Target, a thioesterase domain-containing protein: MATILESPFIDALGVQLIKAVDGESEVRMPLQESHMNTWGIAHGGVTMTLLDAALAIAARSVAGDGVGVVTVEMKVNFMQPGRGELSGFGRILHRSTTMAYCEGEIRDSEGHFVAKALGTFKYMKRLAVGRDIVRQKLRSDPAATPGPSDA

Starting nanobody (VHH): EVQLVESGGGLVQPGGSLRLSCAASGVTSGNAASGWFRQAPGKGREFVATHSIIFSEERTNYADSVKGRFTISRDNAGNSVYLQMNSLRAEDTAVYYCLFGFGISRGNEGSYSYWGQGTQVTVSS

Predicted starting complex, target first:
């Protein structure tokens, strides 16, 4: 099942979807100069965004059509500098009908832990804000057409 | 500094077996992913197998052409990786390269930081 994450922000970061199946995800992101902080390593916000995407995609991988997720909370531990190409992994630890509890990790190309996360997501229909329903099927393409306008 | 030394290649008849080894030095994490690629004469490099540990769980992946015949494994210390090749065929003839790195789920050789020099496998009667 493809997962659609509409966001010019995600597109601009160059996040690539690799896997989204059975409550697990893998994403990848080649870092570019615009992603760096003043120390020349990945900005913490970039790393957090990749984790949020990985966990959310894992949670959505088992959801039915027309069901998305919103992030309730996520704690991130930043362990080592992010450089080069980052790999992000997400998986569901526990799921109810309304909630998903996920973990994630970011590795550099040598396998070093860059960051780890634990997060909680709520399953929601795509009518949370606004009046229109997005009728496109979920896709695994990170640049896919937008989902609902939620904030 | 990471250094990789492959061994175990050679000449073997169709249907035979070989075990390739790759000894790594300078690897700072037992969680680094590792894998094997191969290159046949006149062809590009082809993904063969990967081994990694994600969420503290062993994960292996194989090219469709070798599934059921090849097995990747890694020693307990994570400093050596092996490729057991059974039921070898003429089309398995290639130079086999050991790699260490991450982000290799579809055999993206550009994601590896370190490559060995390769070991020749020739399958011929």
């Amino acid at each position: 099942m493809a997962t659609i994450l509409e966001s010019p922000f995600i597109d601009a970061l160059g996040v690539q979807l690799i896997k989204a199946v059975d409550g697990e995800s893998e994403v990848r992101m080649p870092l570019q100069e615009s992603h760096m902080n003043t120390w020349g390593i990945a900005h913490g916000g970039v790393t957090m965004t990749l984790l949020d995407a990985a966990l959310a995609i894992a949670a959505r991988s088992v959801a039915g059509d027309g069901v998305g997720v919103v992030t309730v909370e996520m704690k991130v531990n930043f362990m080592q500098p992010g450089r080069g190409e980052l790999s992000g992994f997400g998986r569901i630890l526990h799921r109810s009908t309304t909630m998903a509890y996920c973990e994630g990790e970011i590795r550099d190309s040598e396998g070093h832990f860059v960051a780890k996360a634990l997060g909680t997501f709520k399953y929601m229909k795509r009518l949370a804000v606004g009046r229109d329903i997005v009728r496109q099927k979920l896709r695994s393409d990170p640049a896919a057409t937008p989902g609902p306008s939620d904030a | 500094e990471v250094q990789l030394v492959e061994s175990g290649g050679g000449l073997v008849q169709p249907g035979g077996s070989l075990r390739l080894s790759c000894a790594a030095s300078g690897v700072t994490s037992g969680n680094a992913a590792s894998g094997w690629f191969r290159q046949a004469p006149g062809k590009g490099r082809e993904f063969v197998a990967t081994h990694s540990i994600i969420f503290s769980e062993e994960r292996t992946n194989y090219a469709d052409s070798v599934k059921g015949r090849f097995t990747i494994s890694r020693d307990n210390a994570g400093n050596s990786v092996y490729l057991q090749m059974n039921s070898l065929r003429a089309e398995d003839t290639a130079v086999y390269y050991c790699l260490f790195g991450f982000g290799i789920s579809r055999g993206n050789e550009g994601s590896y930081s370190y490559w060995g020099q390769g070991t020749q496998v020739t399958v011929s009667s």

The site is a face of beta strands with an adjoining loop, target residues Asp108 to Phe113. On the strands, the target's Phe89 and Gly90 lie among charged residues, including Glu24, Glu26, Arg28, Arg91, Glu105 and Arg107. The starting nanobody meets the strands with CDR2, the loop with CDR1, and both with CDR3. Residues are numbered sequentially along each chain, with no antibody scheme. Nothing here has been measured: the structures and the effects on binding are all computed.

The first candidate carries N31Q, I54K and Y114N, and is predicted to impair binding severely. In the starting design, binder Asn31 makes a backbone hydrogen bond with target Arg107, Ile54 rests on target Phe89, and Tyr114 lies against target Glu110 and hydrogen-bonds to it. The candidate cannot be placed reliably, so its contacts are unknown. A lysine against an aromatic patch is a plausible cost, but every CDR changes at once.

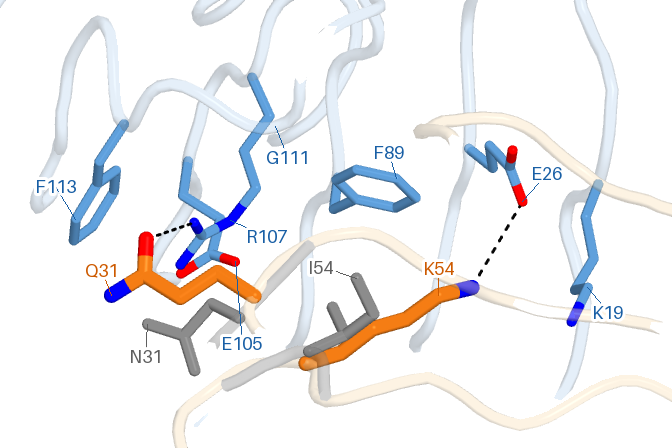
I54K and N31Q, with old side chains in gray, new ones in orange, and target residues including Phe89 and Arg107 in blue. Here and below, any dashes link polar atoms that lie close in one sampled model; some don't hold up in repeat predictions, and the text doesn't count them.

T28Y, F55R and S113K together are predicted to impair binding greatly. Binder Thr28 had hydrogen-bonded to target His112, while Ser113 only grazed the target loop. Phe55 in CDR2 had covered target Phe89 to Arg91 and Glu103 to Gly104 and Glu105, where the glycines probably leave room for a flat ring. No dependable pose emerges. Arginine would bring positive charge beside target Arg91, which may contribute.

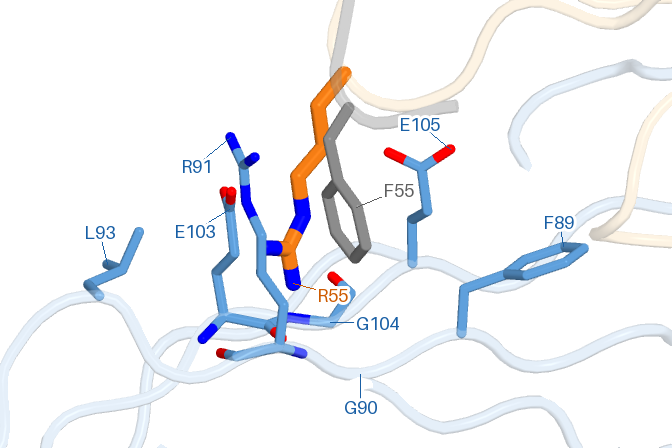
F55R laid onto the earlier pose, beside target Phe89, Gly90, Arg91 and Glu103.

With E109P, G110S and S111D in CDR3, the prediction is impaired binding. Binder positions 109 and 110 make no lasting contact before or after. Position 111 trades a hydrogen bond to target Glu85 for a salt bridge with target Arg28, but binder Arg106 now sits near that same arginine. Repulsion there, or a loop constrained by proline, may outweigh the new pairing.

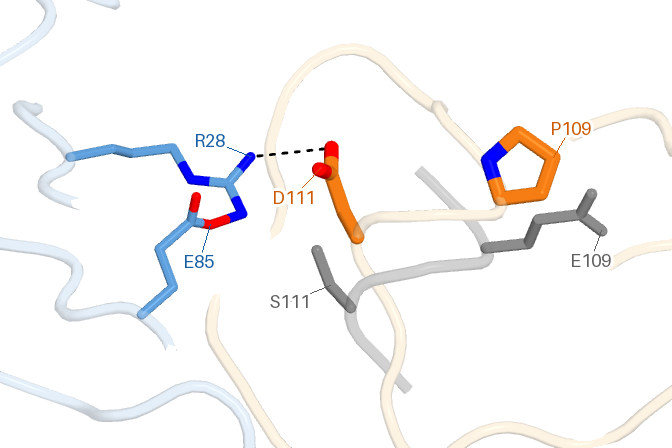
S111D and E109P, with target Arg28 and Glu85.

The candidate combining S29D, F55S and N108F is predicted to impair binding sharply. Binder Ser29 and Asn108 had only brushed the target, whereas Phe55 had spread across the strands around target Gly90 and Gly104. A small polar serine cannot cover that surface, making it the likeliest reason that no trustworthy pose is found. The starting sequence remains the working design.

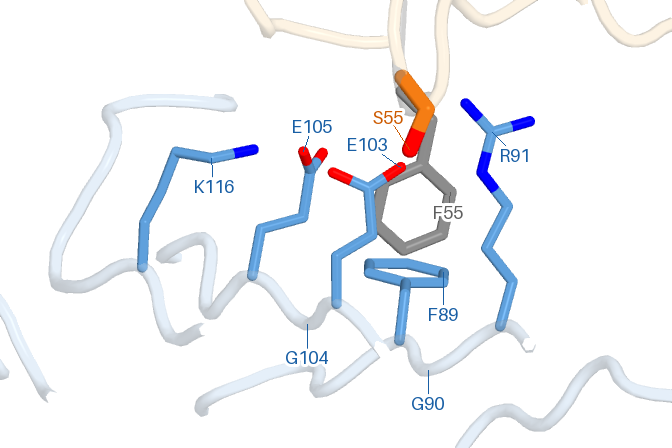
F55S superimposed on the earlier pose, with target Phe89, Gly90, Arg91 and Gly104.

F102G, I104F and S113N, all in CDR3, are predicted to improve binding. Binder Phe102 had lain against target Ser87, Phe89 and Arg107 as well as the loop. Phe104 now takes over those strand contacts, where isoleucine had merely skimmed target Arg28, and Gly102 keeps the backbone-to-backbone hydrogen bond with target Ser109. Binder Asn113 gains a hydrogen bond to that serine, and Ser105 a backbone hydrogen bond to target Glu26. The bonds from binder Gly103 to target Arg28 and binder Ser111 to target Glu85 are lost. The ring may fit its patch better from position 104, though no mutation is tested alone. This becomes the working design.

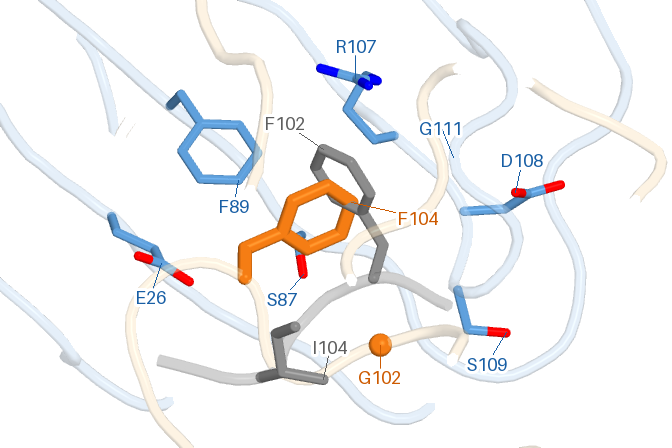
F102G and I104F, with target Ser87, Phe89, Arg107 and Ser109.

For A32Q, F55D and Y114R, binding is predicted to be heavily impaired. Binder Ala32 had been at the fringe of the target loop, Tyr114 had held target Glu110, and Phe55 had covered its patch while making a backbone hydrogen bond to target Glu105. The candidate has no reliable placement. Aspartate at 55 would remove the ring and bring negative charge near target Glu103 and Glu105, probably a poor exchange.

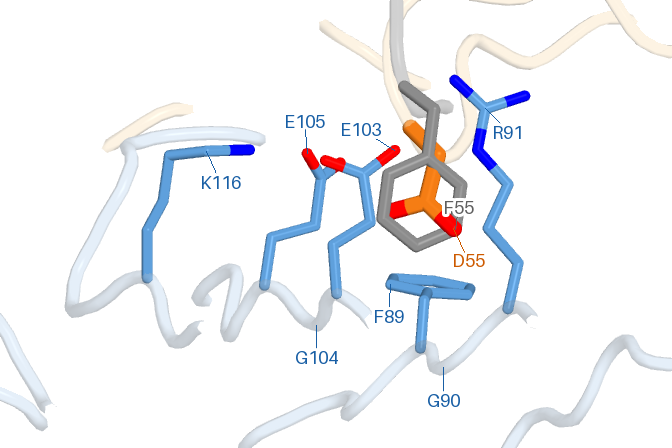
F55D laid onto the earlier pose, near target Arg91, Glu103 and Glu105.

A candidate with S29N, I53V and G102N is predicted to impair binding. Binder Asn29 turns a glancing contact into a hydrogen bond with the backbone of target Glu110 and rests against target His112. Val53 retains isoleucine's backbone bond to target Arg107. Asn102 bonds to target Arg28 and Glu85 and still touches target Ser109, but the backbone pairing with that serine disappears. That pairing may be worth more than the added polar contacts.

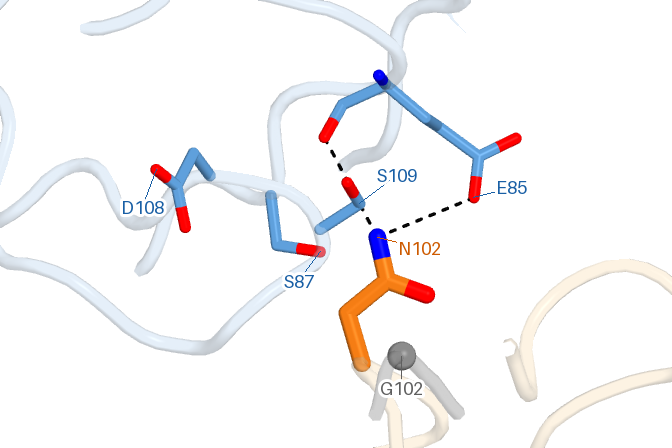
G102N, with target Glu85, Ser87 and Ser109.

Introducing F55N, G102T and N113S is predicted to impair binding severely. The mutations replace the binder's ring over target Gly90 and alter both residues that hydrogen-bond to target Ser109, leaving no credible pose. Asparagine is neutral, which suggests that trouble at binder position 55 need not involve charge, although a branched threonine at 102 could also distort CDR3.

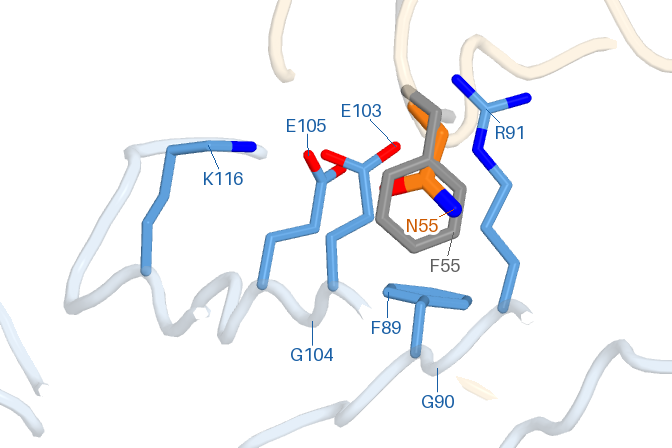
F55N superimposed on the earlier pose, with target Phe89, Gly90 and Glu105.

R106S, G110S and S111D are together predicted to improve binding. Binder Asp111 lies against target Arg28 and forms a salt bridge where serine had offered a hydrogen bond. Binder Arg106 had grazed target Ile18 and Arg28, while neither Ser106 nor Ser110 makes a persistent contact. Elsewhere, binder Glu57 and Arg59 are no longer close to the like charges of target Glu24 and Lys19, respectively. G110S and S111D also appeared in the third candidate, so removing the nearby binder arginine may be what lets the salt bridge pay off. That candidate had Pro109 and the original CDR3 as its base, however, so the comparison is imperfect. All three mutations join the working design.

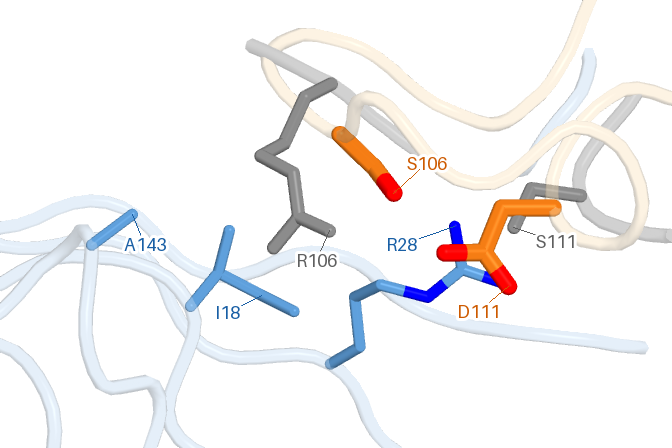
S111D and R106S, with target Ile18 and Arg28.

With T28I, I53R and D111E, binding is predicted to be impaired. Binder Ile28 lacks the hydroxyl of threonine and loses the hydrogen bond to target His112. Arg53 keeps the backbone bond to target Arg107, Glu111 preserves the contact and salt bridge with target Arg28, and Asn113 gains a bond to target Glu110. The CDR1 loss is the clearest visible cost, but the contacts do not settle the cause.

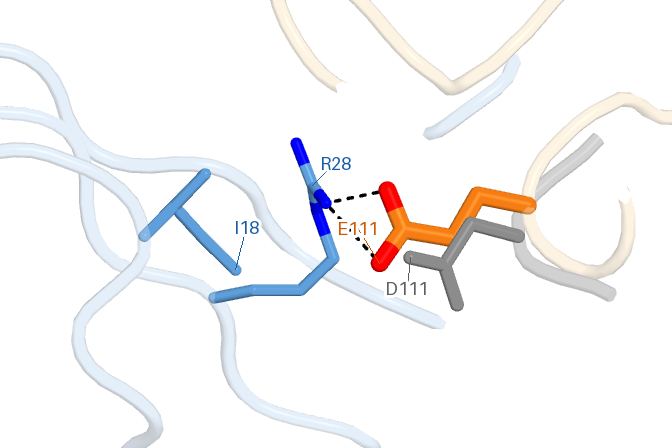
D111E, with target Ile18 and Arg28.

The combination A32L, S34A and G107P is predicted to impair binding. Binder Ala32 had rested on target Glu110, and the larger leucine meets target Gly111 instead. Binder positions 34 and 107 make no steady contact in either form. Along the target loop, the hydrogen bonds from binder Thr28 and Asn113 disappear, as does the close fit of Tyr114 against target Glu110. Added bulk or a stiffer CDR3 may be shifting this edge of the interface.

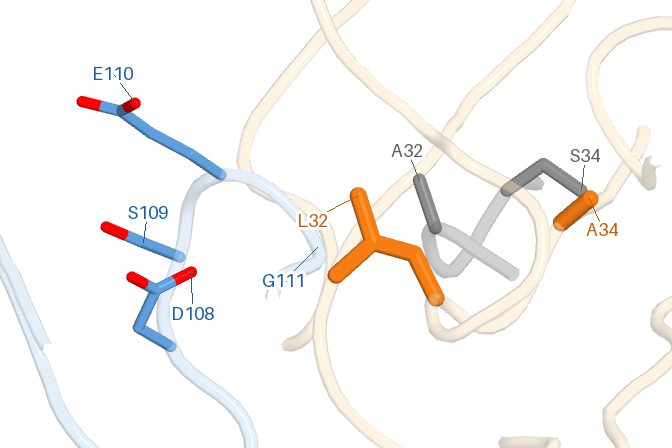
A32L and S34A, beside target Ser109, Glu110 and Gly111.

In CDR2, I53F, F55L and E57D are predicted to impair binding. Binder Phe53 retains the backbone bond to target Arg107. Leu55 covers the same target residues as phenylalanine and adds a backbone bond to target Arg91. Asp57 keeps the salt bridge with that arginine but sits near target Glu24, while binder Arg59 again approaches target Lys19. These like charges, or the loss of a flat ring, could explain the decline. The pose survives, suggesting that position 55 tolerates a hydrophobic substitute better than a polar one.

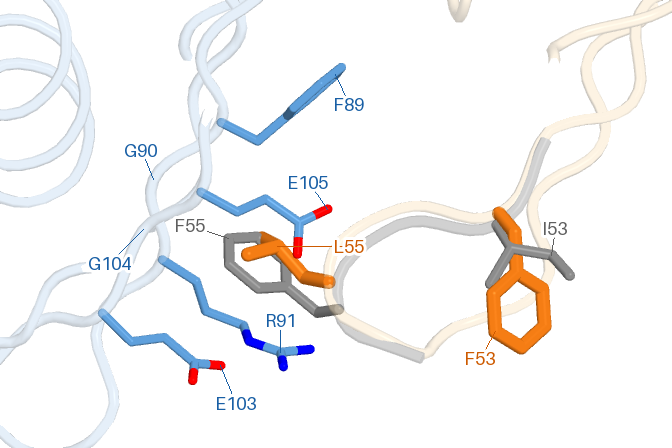
F55L and I53F, with target Phe89, Arg91 and Glu105.

F104Q, S105K and Y114K bring a large predicted impairment of binding. Binder Gln104 leaves the patch of target Ser87, Phe89 and Arg107 for target Arg28. Lys105 loses serine's hydrogen bonds to target Glu26, and Lys114 loses tyrosine's hold on target Glu110. Neither lysine forms a salt bridge, so opposite charge alone seems insufficient here. Binder Asp111 and Asn113 also give up contacts, and gains in CDR1 apparently cannot offset the loosened CDR3.

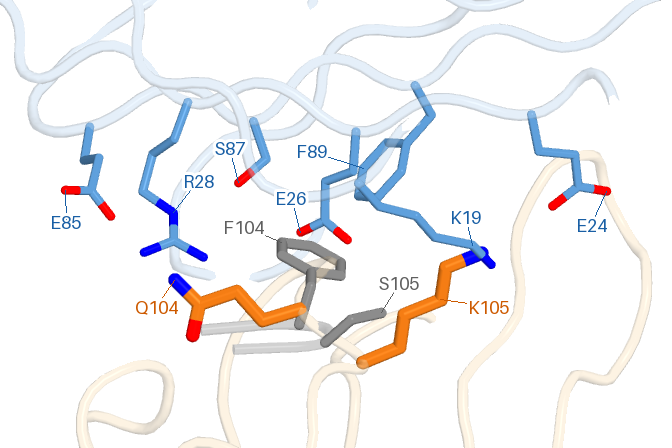
F104Q and S105K, with target Glu26, Arg28, Ser87 and Phe89.

The candidate bearing G102L, D111S and N113D is predicted to impair binding greatly. Binder Leu102 touches target Glu85 and Ser109 and makes a backbone bond to target Arg28, but, like asparagine, forfeits the backbone pairing with target Ser109. Binder Ser111 reduces the salt bridge with target Arg28 to a hydrogen bond, and Asp113 scarcely reaches the serine that Asn113 had bonded. CDR3 thus appears weakened on both the loop and the strands.

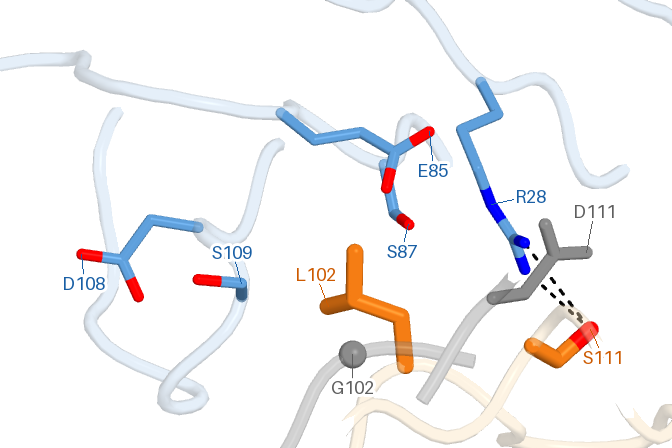
G102L and D111S, with target Arg28, Glu85 and Ser109.

For S29D, G101Y and G102R, the prediction is severely impaired binding. Binder Ser29 had leaned on target His112, Gly101 had brushed target Ser109, and Gly102 had paired with its backbone. No pose can be assigned with confidence. Large side chains in place of adjacent glycines may crowd the target loop or deny CDR3 the shape it needs.

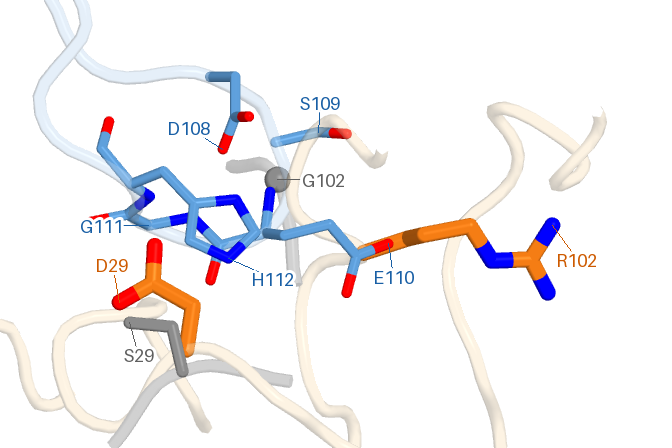
S29D and G102R laid onto the earlier pose, with target Ser109, Glu110 and His112.

The best design overall is the ninth candidate, carrying F102G, I104F, R106S, G110S, S111D and S113N. It is predicted to bind far better than the starting nanobody, with moderate confidence in the modelled interface.

Final sequence: EVQLVESGGGLVQPGGSLRLSCAASGVTSGNAASGWFRQAPGKGREFVATHSIIFSEERTNYADSVKGRFTISRDNAGNSVYLQMNSLRAEDTAVYYCLFGGGFSSGNESDYNYWGQGTQVTVSS

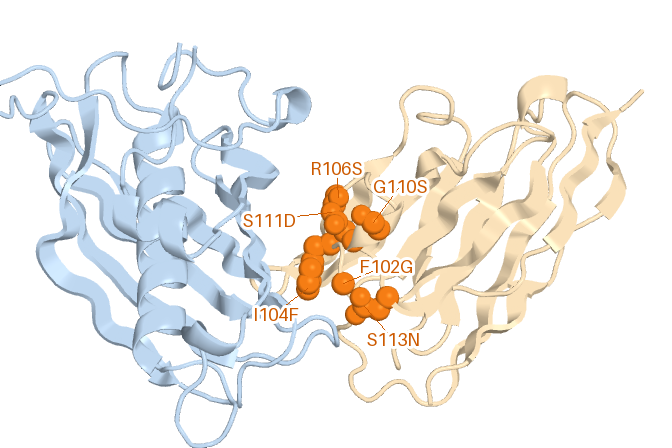
The whole final complex, with the target in pale blue, the binder in pale orange, and side chains that differ from the start as orange spheres.

The predictions favor a binder that lays aromatic rings on the target's strands: Phe55 over target Phe89, Gly90 and Gly104, with hydrophobic Ile54 alongside, and Phe104 against target Ser87, Phe89 and Arg107. With Phe104 in place, they favor glycine at binder position 102, paired with the backbone of target Ser109. Hydrogen-bonding side chains hold the loop, with binder Thr28 on target His112, Asn113 on target Ser109 and Tyr114 on target Glu110. Complementary charges complete the interface, with binder Asp111 at target Arg28, Glu57 at target Arg91 and Arg59 at target Glu24.

Because the mutations always come in groups, each preference is an inference. The predictions argue against polar or charged residues at binder positions 54, 55 and 104, added bulk at 32, 101 and 102, replacing Tyr114, and leaving a positive side chain beside target Arg28.